# Reading an antibody interface on the toxin Doc

The binder covers a largely helical surface of the bacterial toxin Doc, where arginines lie among hydrophobic side chains. It is an antibody Fv, and all its structures and outcomes here are predictions, with no affinity measurements behind them.

Target: MTEPRRLTSEEVRVAHERQLVRFGGPPGLRDENALESALARPVNRWRYEEADLASLAAAYAFGLARNHAFVDGNKRIAFVAMMLFLRLNGARFAPDQAQATAIILGLAAGEIDEAGLTRWIRDNWPA

Starting design: VH: EVQLVQSGAEVKKPGASVKVSCKASGYTFTNYIMHWVRQAPGQGLEWIGYINTKNGKTTYRRKFQGRVTMTADTSTSTVYMELSSLRSEDTAVYYCAREGHNTFLEYIEYWGQGTLVTVSS VL: DVQVTQSPSSLSASVGDRVTITCRSSQSLYYLYLLSSFSWYLHKPGKAPQLLIYEEFIRASGVPDRFSGSGSGTDFTLTISSLQPEDFATYYCQQMDAYSATFGQGTKVEIK

Predicted complex (target, then binder):
């Protein structure tokens, strides 16, 4: 697999800020190291593990949802980053919206792990 | 069942104001952003703005800034759009329209039936 | 403001035809890495608009699979693979982000 197009810290921070315009919530990056750790997760997976776009997208969402790098909007940026990564890399991922919401809420609550998220993305992969 | 029921047609003179209501039912009102969109006779759809029903924050299209006010009443699950200093080119069918997803995606899914506002002398 | 140019403004077609409508945006969906949404709506006289496609390619609930969306960056296409009698309507594309929403001018699809 050719190295996929990565998301950068700047890209994720801009995307996060724009989500707050719509939905409100206090601004700010609470923990820069937590953000960098979340963004390193998919890079390390690609370098050192067998990876596909689904597993890398799940790594973005998992890291962002669980690391709580931002003051607010961590669930939204987890979903947005996952979708942005997939779309920038040519995947036409089109999940059921109610199911996607439940999955991201479950991920943030600790009810769904990264492997479970990966399976869900693969199960809903475009034909 | 999601429903958006708008107030009835209005006839106004130039320079007046109009306030259109949109009563929502079938969902948790404060979980979704509400848009207003209009269509003048023989024209396409034109976005006016949106209101975050949880906190009352609004974003308006630039051409309507200063003439439009959107409000939300959570006790009645109703959104209002008031347009002031009316002109004949404000004659249109006005729609309220709810976004489909409550946390992630930006698209309009459910529409009210429309309210015809006619501005004539 | 984002400008969205839709073409054609009208077209005539027969039942069974393949129909293609295009939109071009003045601003990429990924400008400054904002995830803008791109959607398609159907509108018939006397009725409210109806969502067909959101996020460029995802069909809304109950929308038949003859409708498909595609595109990237600034260029987007709605395709109806085999036009049906109920598909004669006006179609609008829309780009939306946190600050604005812009509809295309509309495409009226008429029976030939």
């Amino acid at each position: 697999m050719t190295e996929p197009r990565r998301l950068t810290s700047e890209e994720v921070r801009v995307a996060h800020e724009r989500q707050l315009v719509r939905f409100g919530g206090p601004p700010g990056l609470r923990d820069e190291n937590a953000l960098e750790s979340a963004l390193a997760r998919p890079v390390n997976r690609w370098r050192y593990e067998e990876a596909d776009l689904a597993s890398l997208a799940a790594a973005y969402a998992f890291g962002l949802a669980r690391n709580h790098a931002f003051v607010d909007g961590n669930k939204r940026i987890a979903f947005v980053a996952m979708m942005l990564f997939l779309r920038l890399n040519g995947a036409r991922f089109a999940p059921d919206q109610a199911q996607a919401t439940a999955i991201i809420l479950g991920l943030a609550a600790g009810e769904i792990d990264e492997a479970g998220l990966t399976r869900w993305i693969r199960d809903n992969w475009p034909a | 069942e999601v429903q958006l029921v708008q107030s009835g047609a209005e006839v106004k003179k130039p320079g007046a104001s109009v306030k259109v209501s949109c009563k929502a039912s079938g969902y948790t009102f404060t979980n979704y952003i509400m848009h207003w969109v209009r269509q003048a006779p023989g024209q396409g759809l034109e976005w006016i703005g949106y209101i975050n029903t949880k906190n009352g924050k609004t974003t308006y299209r630039r051409k309507f800034q200063g003439r439009v006010t959107m409000t939300a009443d959570t006790s009645t699950s109703t959104v209002y759009m008031e347009l002031s200093s009316l002109r004949s080119e404000d004659t249109a069918v006005y729609y309220c329209a709810r976004e489909g997803h409550n946390t992630f995606l930006e698209y309009i899914e459910y529409w009210g039936q429309g309210t015809l506002v006619t501005v004539s002398s | 403001d984002v400008q969205v140019t839709q073409s054609p403004s009208s077209l005539s077609a027969s039942v069974g035809d393949r129909v293609t409508i295009t939109c071009r945006s003045s601003q990429s969906l990924y400008y400054l890495y904002l995830l803008s949404s791109f959607s398609w709506y159907l509108h018939k006289p006397g009725k409210a608009p109806q969502l067909l496609i959101y996020e460029e390619f995802i069909r809304a609930s109950g929308v038949p699979d003859r409708f498909s969306g595609s595109g990237s960056g600034t260029d987007f296409t709605l395709t109806i693979s085999s036009l049906q009698p109920e598909d004669f309507a006006t179609y609008y594309c829309q780009q939306m982000d946190a600050y604005s929403a812009t509809f295309g001018q509309g495409t009226k699809v008429e029976i030939k």

Binder residues carry H: for the heavy chain or L: for the light chain, and target residues have no prefix. Numbering is sequential along each chain. Each trial is made from and compared with the running best, initially the starting design.

## Around Arg22 and Arg87

Problem 1. What does H:F104Y/L:L32E do in CDR-H3 and CDR-L1?

Solution. The pair is predicted to be harmless, and the running best stays. H:Phe104 lies against Arg76, Phe79 and Thr101, whereas the tyrosine meets Phe79, Val80 and Met83. L:Leu32 rests on Arg18, which the glutamate only grazes. Elsewhere, H:Thr103 reaches Thr101 and L:Tyr30 hydrogen-bonds to Glu11, so gains and losses may cancel.

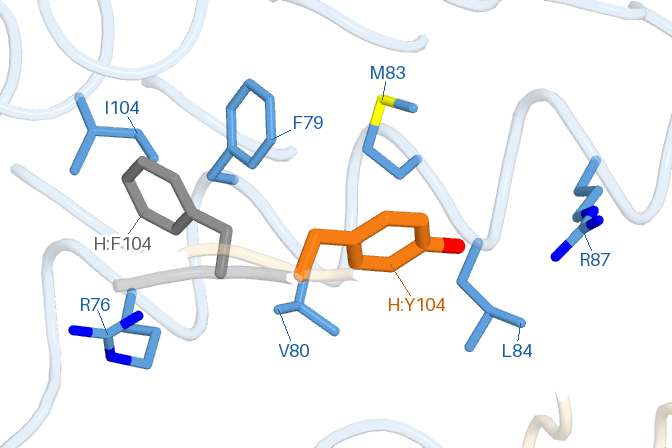
H:F104Y, with the old side chain gray, the new one orange, and target residues including Arg76, Phe79, Val80 and Met83 blue. In every panel, a dashed line is a polar contact in that particular model; only those that persist from model to model count as bonds in the text.

Problem 2. How does H:I33D/L:L35E fare in CDR-H1 and CDR-L1?

Solution. It ranks far lower. H:Ile33 originally contacts Arg22 and Phe23, while L:Leu35 skims Val80, Met83, Leu84 and Arg87. The variant cannot be placed reliably, so its contacts are unknown. Burying a carboxylate near these nonpolar groups is plausibly costly, but either replacement could be responsible.

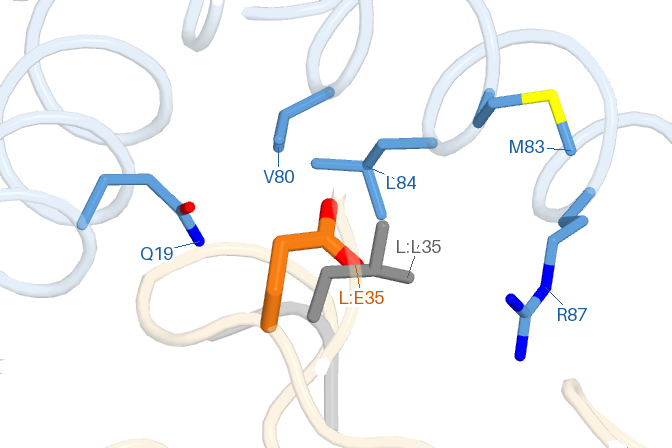
L:L35E, overlaid on the earlier pose, near Val80, Met83, Leu84 and Arg87.

Problem 3. What follows from a larger CDR-L1 side chain, L:S36W?

Solution. The rank is about the same, and serine stays. Both residues merely brush Arg87. L:Glu56 gains packing against that arginine while L:Tyr30 loses Leu84, and the indole itself finds little to grip.

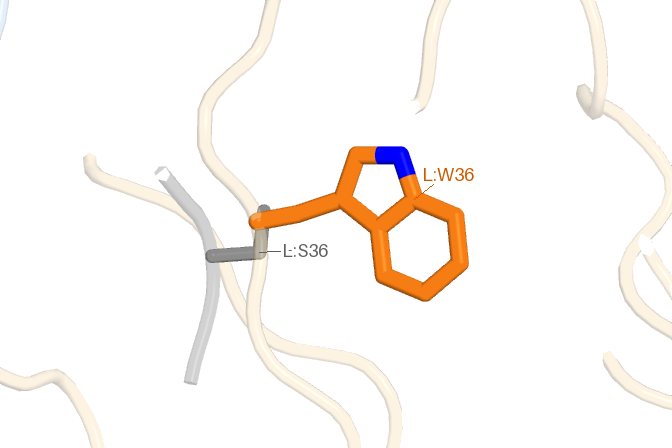
L:S36W, with no target residue near enough to be drawn.

Problem 4. Does moving a branch point with H:I33L matter?

Solution. The replacement is predicted to be harmless and is not kept. Leucine covers Arg22 and Phe23 just as isoleucine does, suggesting that either aliphatic shape suits this patch.

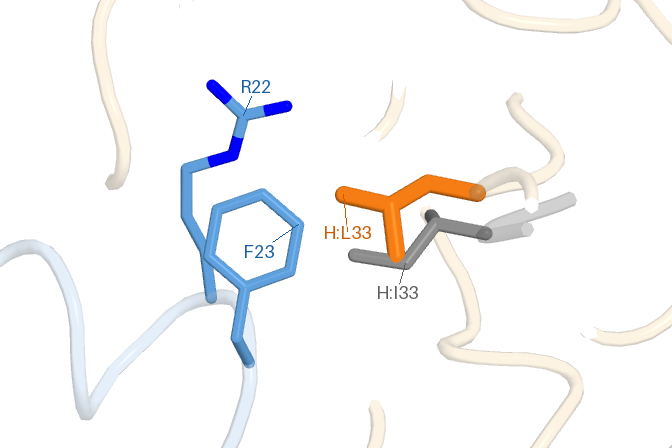
H:I33L beside Arg22 and Phe23.

Problem 5. How does H:E106Y in CDR-H3 compare?

Solution. It is a poorer predicted binder. The glutamate both lies against Arg22 and forms a salt bridge with it, whereas the tyrosine variant has no dependable placement. A bulky ring may fit badly here, although this trial cannot separate size from charge.

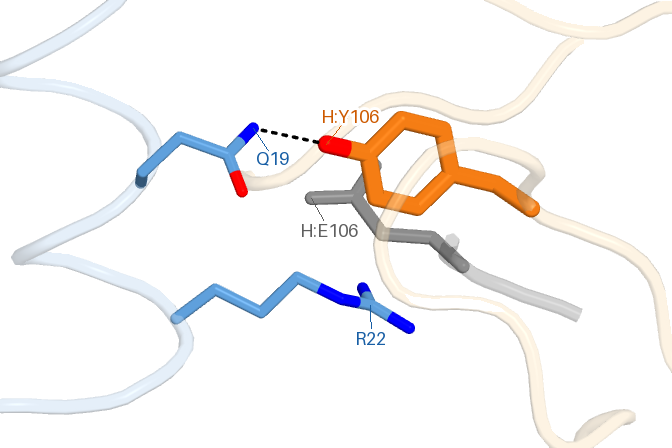
H:E106Y near Gln19 and Arg22.

## The stretch from Arg92 to Gln97

Problem 6. What is the effect of H:Y107L in CDR-H3?

Solution. It is predicted to destabilize the complex. H:Tyr107 makes only glancing contact with Gln97, and the leucine variant's position on the target is uncertain. The contacts do not explain the drop; perhaps the ring supports the loop's shape.

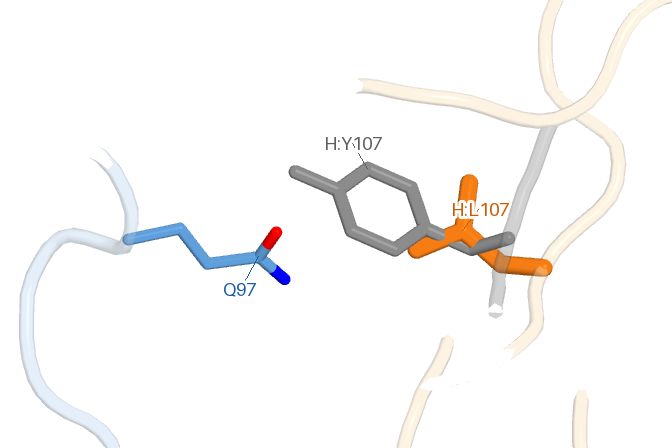
H:Y107L near Gln97.

Problem 7. Where does L:F57Q in CDR-L2 rank?

Solution. It ranks lower. The phenylalanine rests against Arg92 and Ala94 in a target loop, and no trustworthy arrangement emerges with glutamine. A flat ring probably covers the arginine's chain and the alanine's methyl better than a flexible amide can.

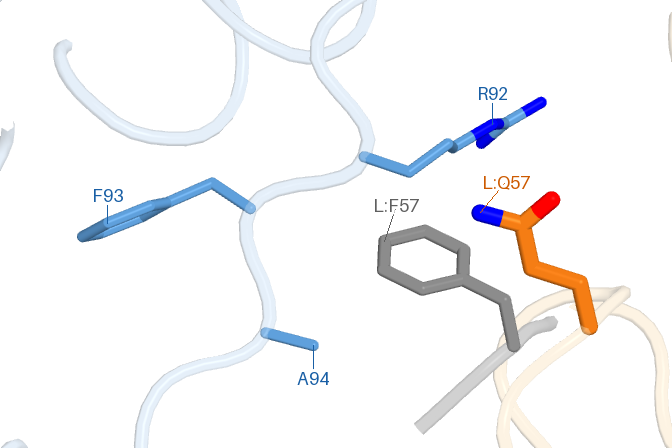
L:F57Q beside Arg92, Phe93 and Ala94.

## The Arg18 helix and the Phe79 patch

Problem 8. What happens with H:Y50V/L:A98Q in CDR-H2 and CDR-L3?

Solution. The pair is predicted to be very harmful. H:Tyr50 lightly touches Val21 and Arg22, while L:Ala98 nestles against Arg18, Val21 and Arg22. The variant's contacts cannot be assigned with confidence. Glutamine may crowd the alanine's niche, though removing the tyrosine could also contribute.

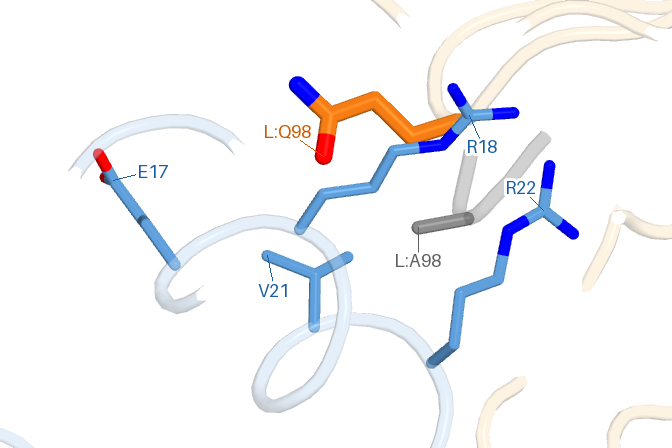
L:A98Q among Glu17, Arg18, Val21 and Arg22.

Problem 9. How does H:F104L/L:Y33F fare in CDR-H3 and CDR-L1?

Solution. The result is a poorer predicted binder. Beforehand, H:Phe104 contacts Arg76, Phe79 and Thr101, and L:Tyr33 contacts Glu11; afterwards, the binding geometry is unresolved. Since tyrosine is tolerated at H:104 in trial 1, a ring may matter there, but the lost hydroxyl at L:33 cannot be excluded as a cause.

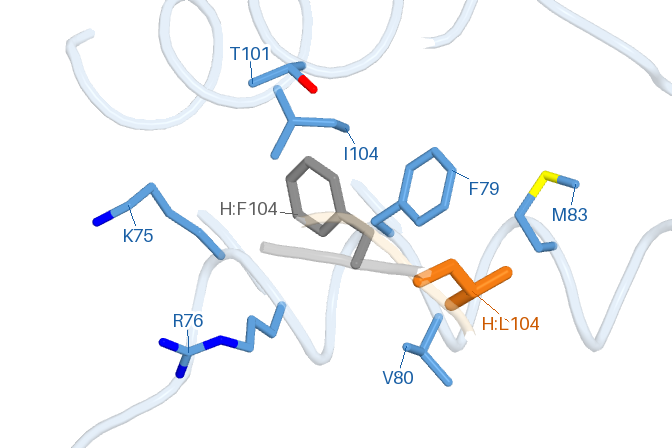
H:F104L, overlaid on the earlier pose, near Arg76, Phe79 and Thr101.

Problem 10. What does H:T103Y do in CDR-H3?

Solution. It is predicted to stabilize the complex greatly and joins the running best. Threonine scarcely reaches Phe23 and Arg76, but tyrosine packs against both, plus Phe79, Thr101 and Ile104. The ring appears to fill a largely hydrophobic space. H:Asn52 and H:Lys54 gain hydrogen bonds to the backbones of Val21 and Phe23, respectively, and the H:Asn102 backbone bonds to Arg22. Meanwhile, L:Tyr30 loses Leu84 and L:Ala98 loses Arg22.

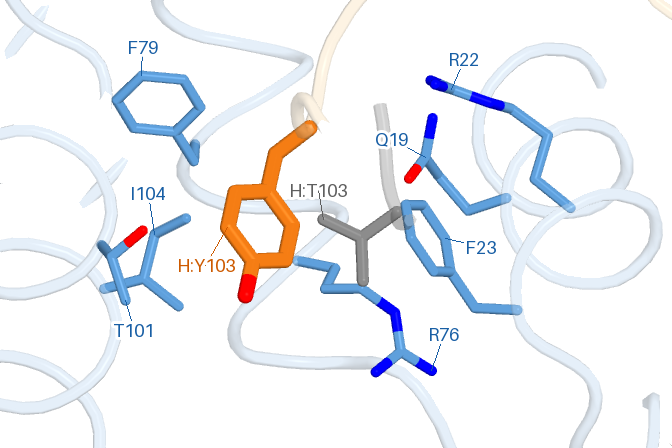
H:T103Y, with the old binder overlaid on the new pose, among Phe23, Arg76, Phe79, Thr101 and Ile104.

Problem 11. Where does L:L35F in CDR-L1 rank?

Solution. It ranks about level, so leucine stays. In the running best, L:Leu35 contacts Leu84 and hydrogen-bonds to Arg18 through its own backbone. Phenylalanine keeps both interactions and adds Arg87 and Leu88, showing that broader contact need not raise the rank.

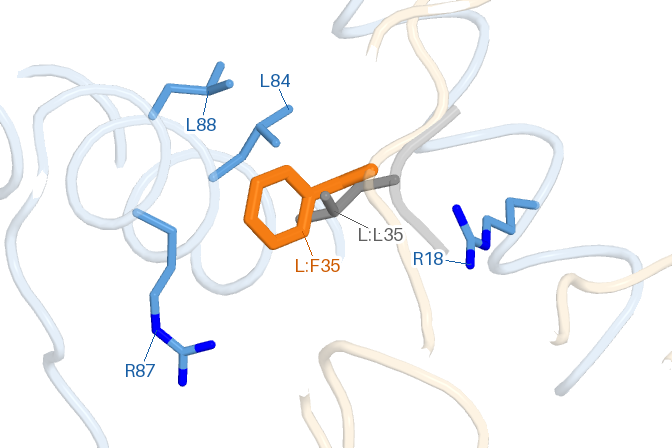
L:L35F near Arg18, Leu84, Arg87 and Leu88.

Problem 12. What is the effect of H:E106P in CDR-H3?

Solution. It gives a better predicted binder and is carried forward. The glutamate at this stage forms a salt bridge with Arg18 and lies against Arg22; proline keeps only the Arg22 contact. The binder shifts: H:Asn102 meets Phe23 and bonds through its backbone to Arg76, while H:Tyr103 hydrogen-bonds to the Pro95 backbone. The hydrogen bonds gained in trial 10 disappear. Proline may hold the loop in a favorable shape, which suggests that lost charge alone does not explain the tyrosine result in trial 5.

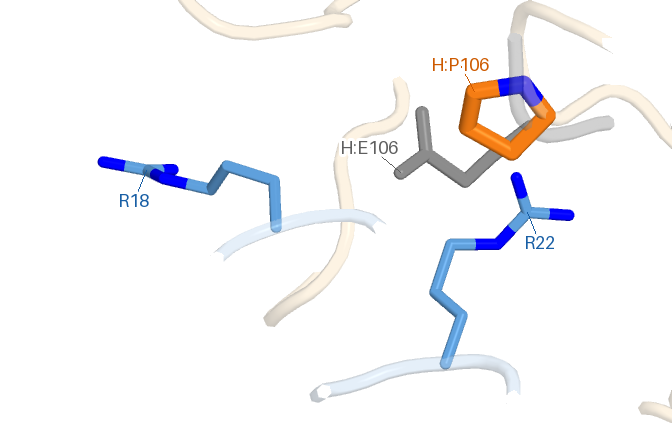
H:E106P beside Arg18 and Arg22.

Problem 13. How does L:Y99A in CDR-L3 compare?

Solution. It is predicted to be harmful. Tyrosine covers Arg18 and Val21, whereas alanine makes no lasting contact. L:Tyr33 also loses Glu11, and L:Leu34 loses Arg18, so the ring may help seat the light chain along this helix.

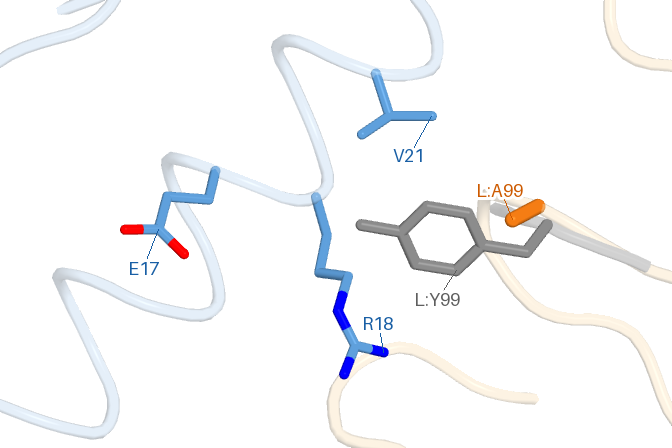
L:Y99A near Glu17, Arg18 and Val21.

Problem 14. What follows from H:H101R in CDR-H3?

Solution. Predicted binding is about unchanged, and histidine stays. Histidine grazes Gln97, and arginine only skims Gln97 and Thr101. H:Tyr103 trades its Pro95 bond for contacts with Gln19, Arg76 and Thr101, while H:Asn102 loses Phe23 and Arg76. These exchanges seem to balance.

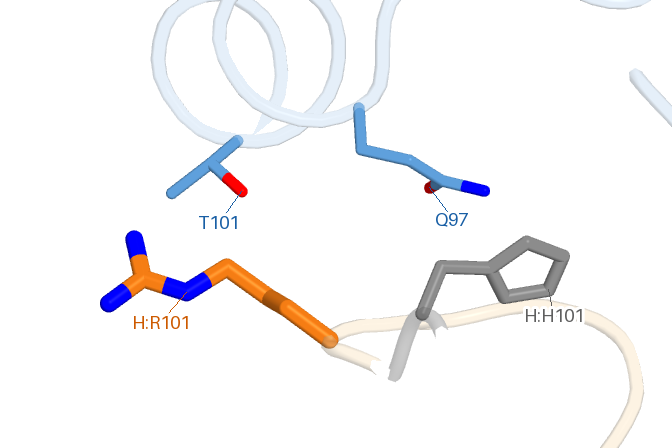
H:H101R near Gln97 and Thr101.

## The light-chain loops between Arg18 and Arg92

Problem 15. What does L:Y30P/L:Y33R do in CDR-L1?

Solution. The pair is predicted to be helpful, and both replacements enter the running best. Neither tyrosine nor proline at L:30 holds a steady contact. L:Tyr33 rests on Glu11 and Val14, whereas L:Arg33 bonds through its backbone to Arg87. L:Leu34 leaves Arg18 for Leu84 and adds its own backbone bond to Arg87, which H:Leu105 now touches too. L:Leu32 loses Leu88, and L:Leu35 loses Gln19. The benefit may come from the loop settling around Arg87, but neither replacement can be credited alone.

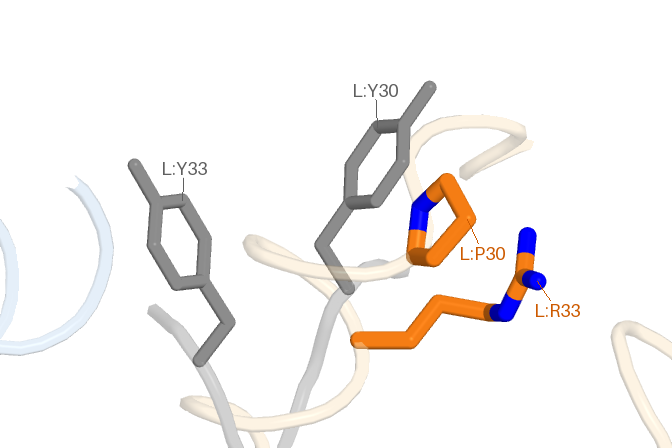
L:Y30P/L:Y33R, with the old binder overlaid on the new pose and no target residue near enough to be drawn.

Problem 16. How does L:L34D/L:I58E fare in CDR-L1 and CDR-L2?

Solution. It is predicted to destabilize the complex severely. L:Leu34 packs against Leu84, Arg87 and Leu88, with a backbone bond to Arg87; aspartate exchanges all this for a salt bridge with Arg18. L:Ile58 covers Arg92 and Ala94, but glutamate hardly reaches Arg92. H:Leu105 and L:Arg33 also lose Arg87, although L:Leu32 moves onto Leu84 and Leu88. The new ion pair apparently cannot repay the combined losses.

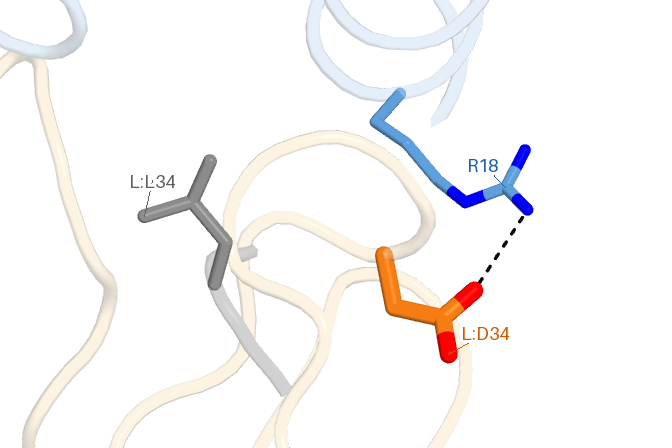
L:L34D near Arg18, with the old binder overlaid on the new pose.

Problem 17. Where does L:A98L in CDR-L3 rank?

Solution. It ranks far lower. Alanine fits against Arg18 and Arg22, while leucine retains only Arg18. H:Ile33 loses Phe23 and H:Asn102 loses its hydrogen bonds to Gln97, though H:His101 gains contact there. Together with the glutamine in trial 8, this suggests that larger side chains at L:98 disturb how the binder sits.

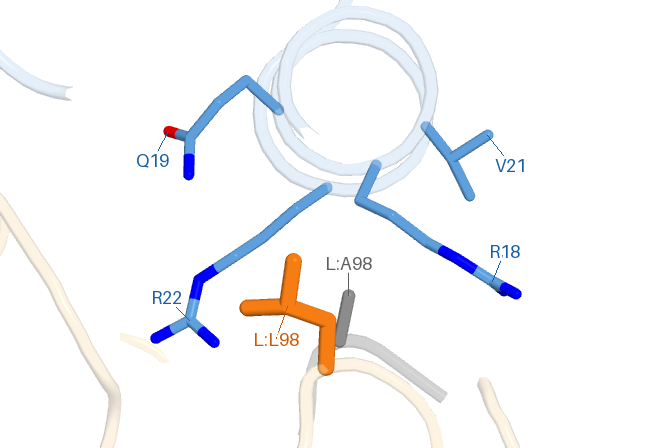
L:A98L among Arg18, Gln19, Val21 and Arg22.

## The whole interface

The overall best design carries H:T103Y/H:E106P/L:Y30P/L:Y33R. It is a far better predicted binder than the start, and its interface is modelled with confidence.

Final design: VH: EVQLVQSGAEVKKPGASVKVSCKASGYTFTNYIMHWVRQAPGQGLEWIGYINTKNGKTTYRRKFQGRVTMTADTSTSTVYMELSSLRSEDTAVYYCAREGHNYFLPYIEYWGQGTLVTVSS VL: DVQVTQSPSSLSASVGDRVTITCRSSQSLPYLRLLSSFSWYLHKPGKAPQLLIYEEFIRASGVPDRFSGSGSGTDFTLTISSLQPEDFATYYCQQMDAYSATFGQGTKVEIK

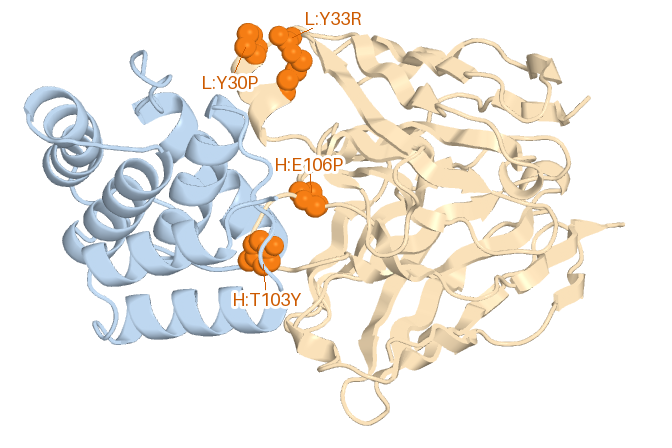
The final complex, with the target pale blue, the binder pale orange, and side chains that differ from the start as orange spheres.

In the heavy chain, the predictions favor an aromatic CDR-H3 tip. H:Tyr103 gives the clearest gain and ends up against Phe79, Pro95, Gln97 and Ala100, while H:Phe104 covers Val80, Met83, Leu84 and Arg87. Around Arg22, proline is preferred to glutamate at H:106, either isoleucine or leucine serves at H:33, and the untested H:Glu99 supplies a salt bridge.

In the light chain, they favor a small residue at L:98 and a ring at L:99 against the Arg18 helix, with another ring at L:57 against Arg92. Nonpolar side chains also appear to suit L:34, L:35 and L:58, though that evidence comes mostly from paired replacements. Arg87 is held by the CDR-L1 backbone and a salt bridge from L:Glu56.

The predictions argue against enlarging L:Ala98, placing tyrosine at H:106, or removing the rings at H:107, L:57 and L:99. They also disfavor acids at the hydrophobic contacts, even though this target surface is rich in arginine.